# Changing a minibinder against an RsmD family RNA methyltransferase

The target is an RsmD family RNA methyltransferase from Pseudomonadota, or possibly one domain of it.

Target sequence: MSRSSSGRSAASSARGKPHTIRIIGGDWKRTPLAVLDLDGLRPTPDRVRETLFNWLGQDLEGQRCLDLFAGTGALGFEAASRGAANVVMVERHPRAAQQLRAIKDKLGARTVEIAEADALRLAAGLAPRSFDVVFLDPPFGDAAALARAIALTAPLVADGGALYVESGAELDLSAHDALAGWQVAKHGKAGAVHYHLLRRENDE

Starting binder sequence: GAREAERRAARILVALIRKYGVDKESRRELLTEFFRIVFREHQAGVLSPALAARLYELGTEYYRSEGTREALQRFLERVRAEFR

In silico complex, binder last:
Amino acid sequence: MSRSSSGRSAASSARGKPHTIRIIGGDWKRTPLAVLDLDGLRPTPDRVRETLFNWLGQDLEGQRCLDLFAGTGALGFEAASRGAANVVMVERHPRAAQQLRAIKDKLGARTVEIAEADALRLAAGLAPRSFDVVFLDPPFGDAAALARAIALTAPLVADGGALYVESGAELDLSAHDALAGWQVAKHGKAGAVHYHLLRRENDE
Amino acid sequence: GAREAERRAARILVALIRKYGVDKESRRELLTEFFRIVFREHQAGVLSPALAARLYELGTEYYRSEGTREALQRFLERVRAEFR
Repeated sequence: MSRSSSGRSAASSARGKPHTIRIIGGDWKRTPLAVLDLDGLRPTPDRVRETLFNWLGQDLEGQRCLDLFAGTGALGFEAASRGAANVVMVERHPRAAQQLRAIKDKLGARTVEIAEADALRLAAGLAPRSFDVVFLDPPFGDAAALARAIALTAPLVADGGALYVESGAELDLSAHDALAGWQVAKHGKAGAVHYHLLRRENDE
Repeated sequence: GAREAERRAARILVALIRKYGVDKESRRELLTEFFRIVFREHQAGVLSPALAARLYELGTEYYRSEGTREALQRFLERVRAEFR
């Protein structure tokens, strides 16, 4: 028996815009983002994104951001809209990456760099301490990928920076060696998804 | 060789810094282009991870500075020093 909401989770498939993802703040606020009809590409809800960017201080002027599992681009384009000087958005799926490029072109988002690549492979080659904010929203249910992403990206966060993590359960920082000396600065929950803003201890 | 490609990247970044004034919009544009070039040269293997990290830090320091002519000149000289 198919419920309307489960059939309706594919409802955006009607090329419809009844629940389009929108940029919430910054230079491109209220701009709709095209939602791809791909399994597993679920955008972070508007309320969660608004909360996240309030936690980050609303304005990211001059900051470098990494959106390692870009998907729909909801986090990366929001960061760019709020003044980030550079946003690297990583997406391995060719159709999703092409959609991100189309959105970048439509917005004239010169600060956005789209890398069509495997997230973990790309992260392993990135420079330490070179991002002010890193967003980790890997595919749902892949705890090993999340753990590996945390291990690869915590070293990439500059002093005073932040690591944002979505997961299916509240994070246990002690389970992640790379998070030694980190703390959960903020935590929230939306449905079954936990979202966390992590900072190094003593970063004030 | 690889050393020559690195020197070419240095010349590009130095020329970029000299192109812009110190008003707020110029600083924003300079930083955007500077970070874009550093990222691309790192991905191409021209800049080492350590060098790219230092260049990102320098760009951020300049952006957060008073944005004076002196700060811009200091940024330029520190970028040059990374390539010596």

All structures and binding outcomes here come from computation, and none from experiment.

## Y56D

Problem. Y56, on binder helix 3, hydrogen bonds to target R64 and rests against both R64 and S130. How does aspartate fare there?

Solution. The mutant is inferior by the score, so the starting design remains the current lead. No reliable pose emerges. Aspartate could in principle pair with arginine, but that probably cannot replace the reach and broad surface of the ring.

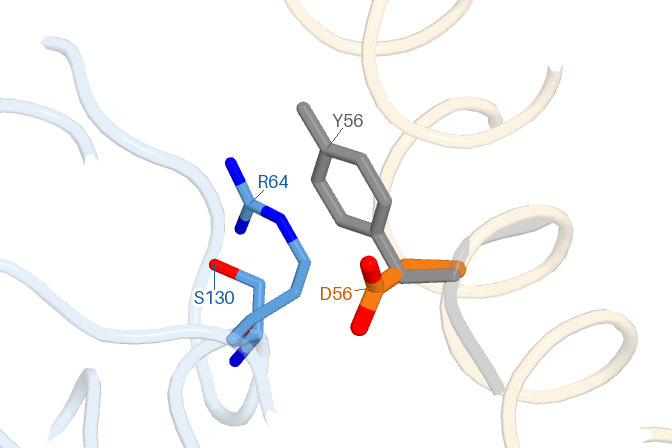
Y56D overlaid on the earlier design's pose, with the old side chain in gray, the new one in orange and target R64 and S130 in blue. Here and below, any dashes link polar atoms that lie close in one sampled model; the text goes by what most predictions agree on, which may be fewer bonds.

## F39L

Problem. F39, on binder helix 2, lies against V88 and E113 in the target's strands. What happens with leucine?

Solution. By the score, leucine is inferior and is not kept. The binder's placement becomes uncertain. Leucine is still hydrophobic, which suggests that the ring's size or flat shape matters.

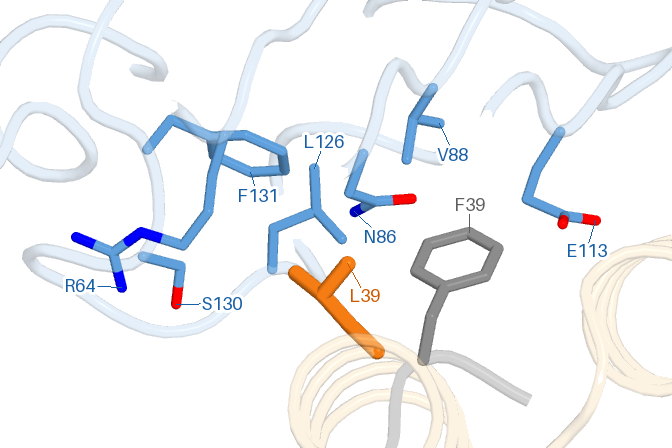
F39L with target residues including V88, E113 and L126.

## F35Y

Problem. F35, on binder helix 2, sits against target R64, A85 and N86. What does adding a hydroxyl do?

Solution. This mutant is superior by the score and becomes the current lead. Y35 keeps the same partners, while binder E29 loses its salt bridge to target R110 and binder P49 loosens from target A127. The contacts do not explain the gain, though a hydroxyl may suit these partly polar surroundings.

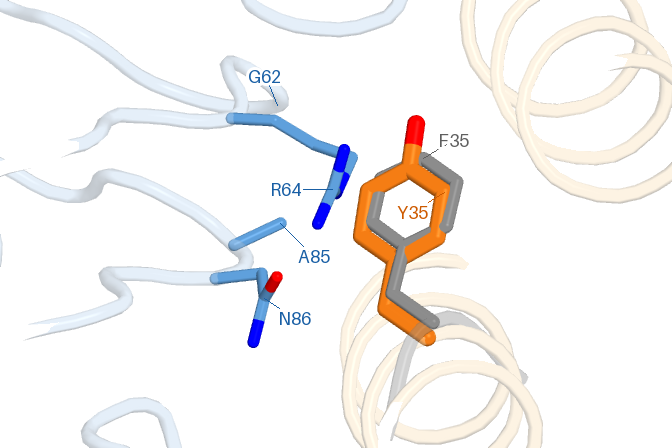
F35Y beside target G62, R64, A85 and N86.

## P49M/Y56T

Problem. On binder helix 3, P49 grazes target G125 and A127, while Y56 hydrogen bonds to target R64 and contacts S130. How do methionine and threonine fare together?

Solution. The pair is inferior by the score and is dropped. The complex cannot be modelled with confidence. Losing the Y56 ring is a plausible cause, given Y56D, but the two changes cannot be separated.

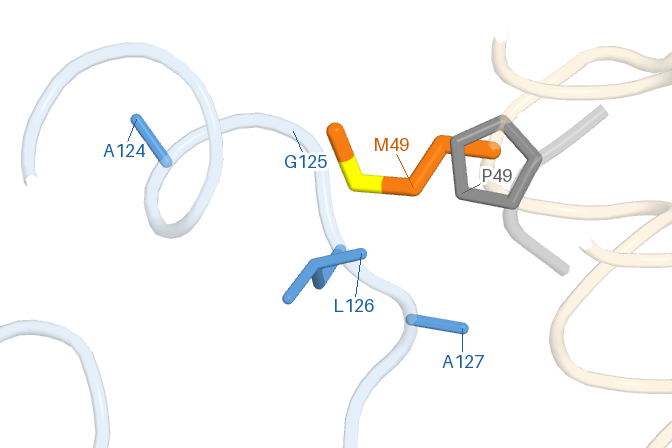
P49M near target A124, G125, L126 and A127.

## F39N

Problem. Binder F39, which covers target V88 and E113, now becomes asparagine. What follows?

Solution. The score marks this mutant as far inferior, and F39 stays. There is no dependable pose to inspect. Leucine gives up the ring, while asparagine also gives up hydrophobic character, which probably accounts for the larger penalty.

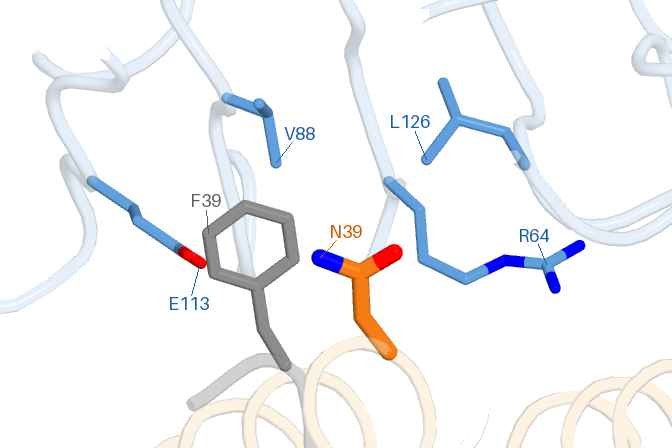
F39N among target R64, V88, E113 and L126.

## T32A

Problem. T32, on binder helix 2, leans on target T111. What comes of trimming it to alanine?

Solution. The mutant is about level by the score and is not adopted. A32 only brushes target A85 and T111. Binder F39 gains contact with target L126, and binder R36 loses contact with target E113. These shifts may cancel, or the threonine may contribute little.

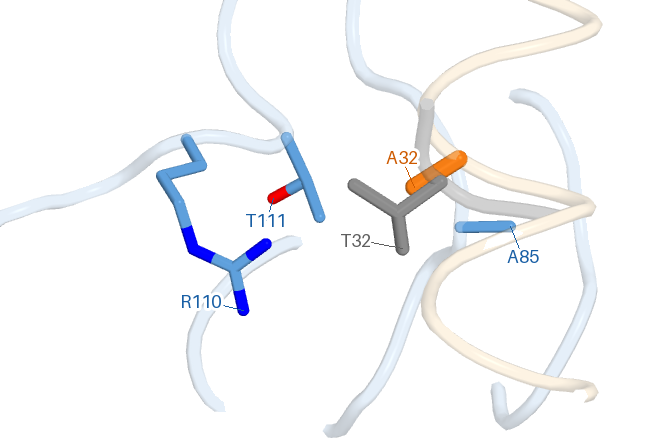
T32A with target A85, R110 and T111.

## L31V

Problem. L31, on binder helix 2, nestles against target loop residues G62 and A85. How does valine compare?

Solution. Valine is inferior by the score, so leucine remains. V31 makes no lasting contact with the target, probably because it is too short to reach these loops.

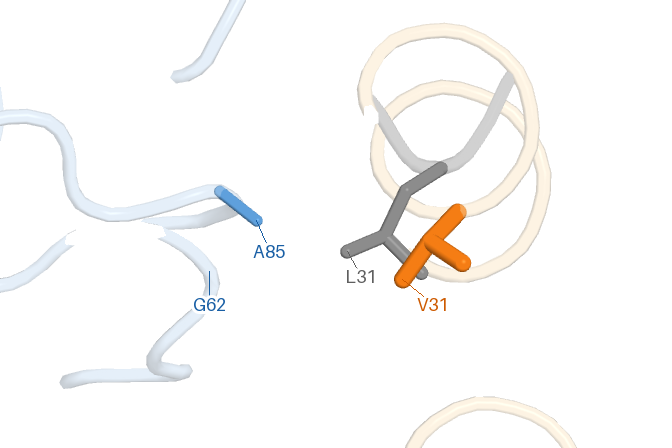
L31V opposite target G62 and A85.

## E33K

Problem. E33, on binder helix 2, forms a salt bridge with target R110. What does reversing its charge do?

Solution. The reversal is inferior by the score and is discarded. It leaves the binding pose unresolved. A likely reason is that lysine replaces attraction to R110 with repulsion.

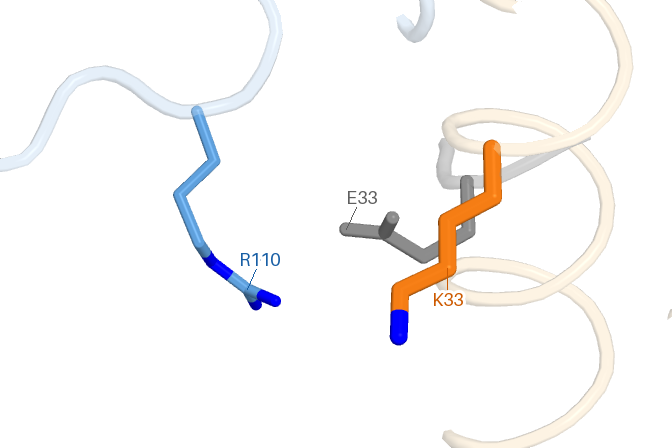
E33K with target R110.

## E29Y

Problem. In the current lead, E29 on binder helix 2 only skims target R110. How does tyrosine fare?

Solution. By the score the mutant is inferior, and E29 stays. Y29 does settle against R110, so the contacts leave the loss unexplained. An added contact need not improve predicted binding.

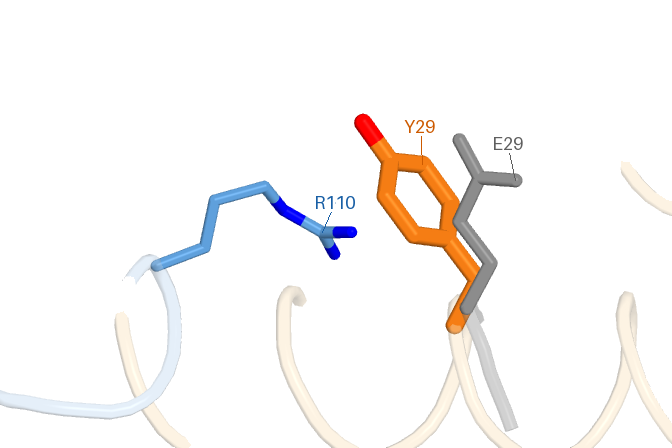
E29Y with target R110.

## T60S

Problem. T60, on binder helix 3, has no consistent contact with the target. What happens when serine takes its place?

Solution. The change is superior by the score and joins F35Y in the current lead. S60 also lacks a regular partner, and the binder's own R64 loses its salt bridge to target D132. Nothing in these contacts accounts for the gain.

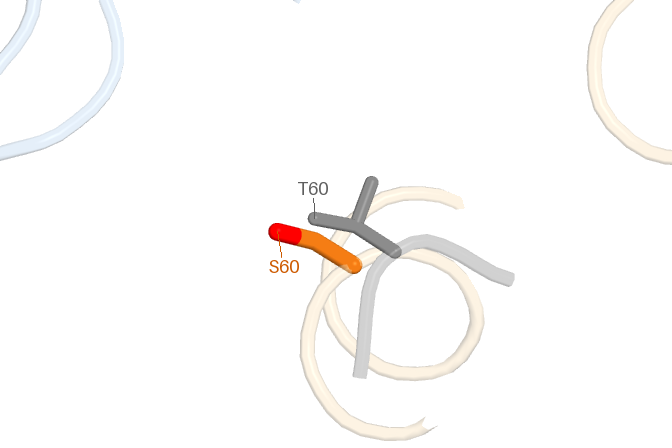
T60S, with no target residue close enough to draw.

## E57D

Problem. E57, also on binder helix 3, has no stable target partner. What is the effect of shortening it to aspartate?

Solution. The result is inferior by the score and is set aside. D57 lightly touches target R129. Binder A53 meets target A127 and binder R64 regains its bridge to target D132, but binder Y63 stops packing against target E61. That loss, or aspartate's weaker preference for helices, may outweigh the additions.

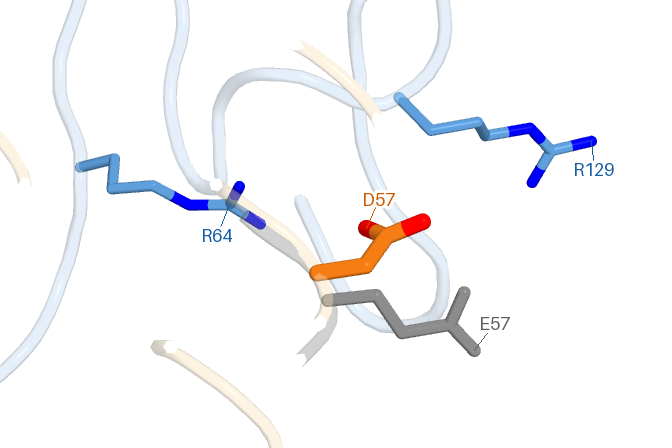
E57D with target R64 and R129.

## H42Q/Y56E

Problem. H42, on binder helix 2, hydrogen bonds to the backbone of target G125, and binder Y56 lies against target R64 and S130. How do glutamine and glutamate fare?

Solution. Together they are far inferior by the score, and neither is kept. No trustworthy pose is found. The result fits the other mutants that remove the Y56 ring, although the share due to H42Q is unknown.

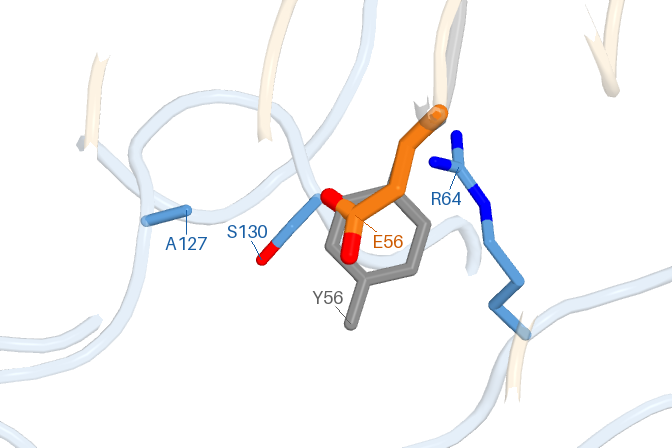
Y56E overlaid on the earlier design's pose, with target R64, A127 and S130.

## Y35F

Problem. Binder Y35 contacts target R64, A85 and N86. With S60 now present, what does a return to phenylalanine do?

Solution. Phenylalanine is inferior by the score, so Y35 stays. The ring again keeps the same neighbors. Comparisons in both directions now favor the hydroxyl, although no specific bond shows why.

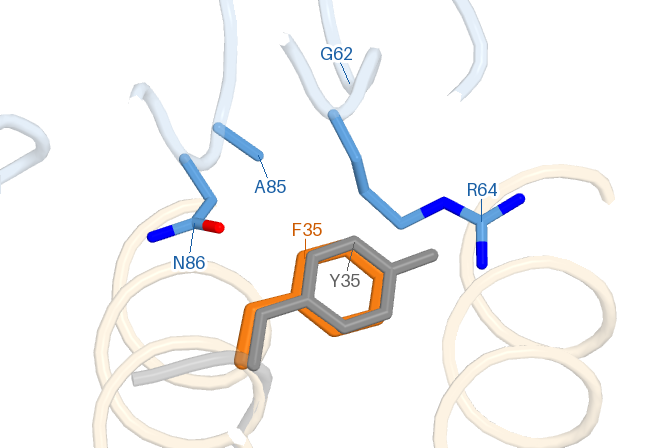
Y35F beside target G62, R64, A85 and N86.

## H42N

Problem. Binder H42 makes a hydrogen bond to the target backbone at G125. How does asparagine compare?

Solution. Asparagine is superior by the score and enters the current lead. N42 lacks that bond and makes only glancing contact with target G125, L126 and A127, while binder R28 gains packing against target E61. The smaller side chain may let the helix seat differently, but the local contacts offer no clear explanation.

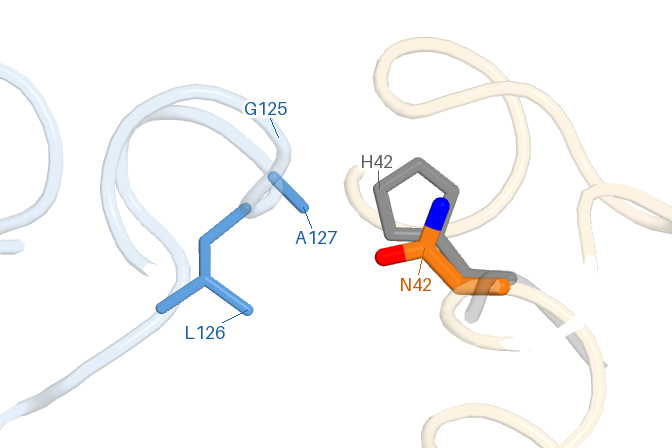
H42N along target G125, L126 and A127.

## A5R/Q43V

Problem. A5, on binder helix 1, has no persistent target contact, and Q43, on helix 2, just reaches target L122. What do arginine and valine do?

Solution. The double mutant is superior by the score, and both changes carry forward. V43 rests on L122, while R5 finds no regular partner. Binder N42 now hydrogen bonds to the backbone of target G125 and A127, and binder E33 loses its bridge to target R110. A hydrophobic match between valine and leucine is a plausible reason, but neither change is tested alone.

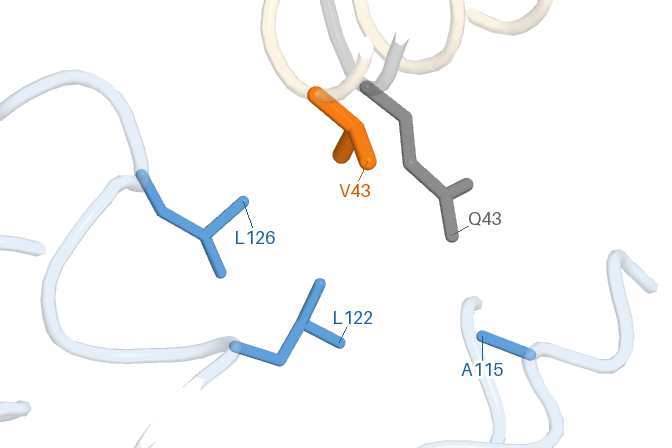
Q43V with target A115, L122 and L126.

## R36S

Problem. R36, on binder helix 2, hydrogen bonds to the backbone of target R110 and lies near target K104. What happens with serine?

Solution. By the score this mutant is superior, and it becomes the current lead. S36 hydrogen bonds to target E113, while binder R28 loses its packing against target E61. Serine probably helps by removing a positive charge near K104 and giving E113 a short polar partner.

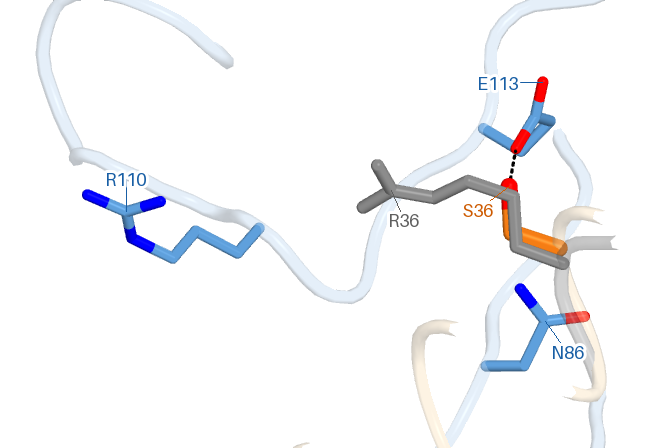
R36S with target N86, R110 and E113.

## L72K

Problem. L72, on binder helix 4, makes no sustained contact with the target. How does lysine fare?

Solution. The score is essentially unchanged, and the current lead stands. K72 does not engage the target either, which probably explains the neutral result, although binder N42 loses its hydrogen bond to target A127.

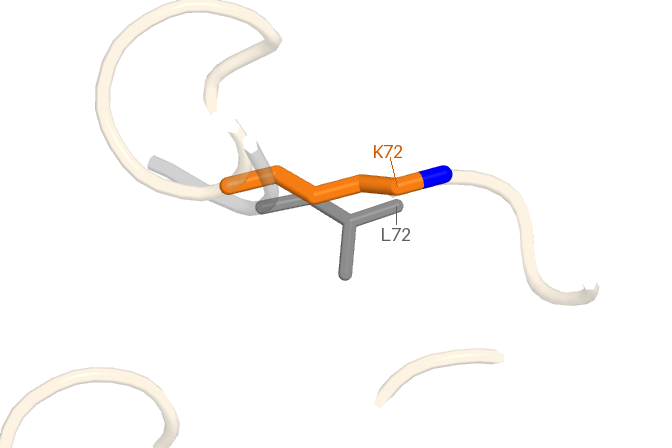
L72K, with no target residue near enough to show.

## The resulting design: A5R/F35Y/R36S/H42N/Q43V/T60S

The best design carries these six changes. It is far superior to the start by the score, and its interface is predicted with confidence.

Final binder sequence: GARERERRAARILVALIRKYGVDKESRRELLTEFYSIVFRENVAGVLSPALAARLYELGSEYYRSEGTREALQRFLERVRAEFR

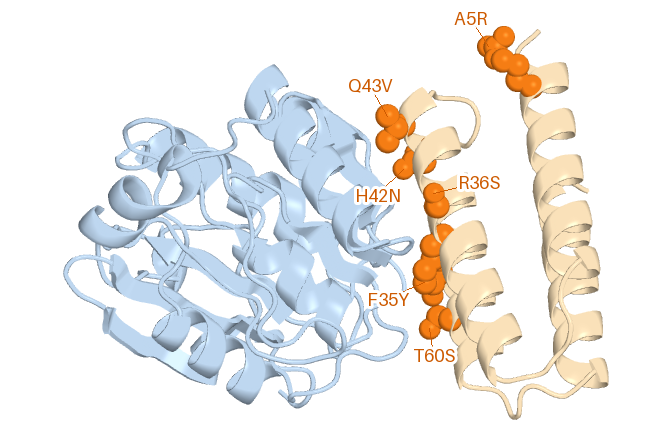
The whole final complex, with the target in pale blue, the binder in pale orange and side chains that differ from the start as orange spheres.

## What this target wants from a binder

The predictions favor aromatic side chains at binder positions 35, 39 and 56. Tyrosine is preferred to phenylalanine at 35, against target R64, A85 and N86. F39 covers target V88, E113 and L126. Y56 hydrogen bonds to target R64 and also rests on A127 and S130.

Along helix 2, they favor leucine's reach at 31, toward target A85, and short polar residues at 36 and 42, where serine bonds to target E113 and asparagine to the backbone of target G125 and A127. A hydrophobic V43 appears to suit target L122, though it arrives together with R5. The modelled interface also includes salt bridges from binder R28 to target E61 and from binder R40 to target E113, plus binder Y63 against target E61 and G62. No mutant tests those three positions.

The predictions argue against removing the rings at 39 or 56, especially for a polar residue at 39. They also disfavor shortening L31 or E57, placing tyrosine at 29, and putting a positive charge at 33, next to target R110.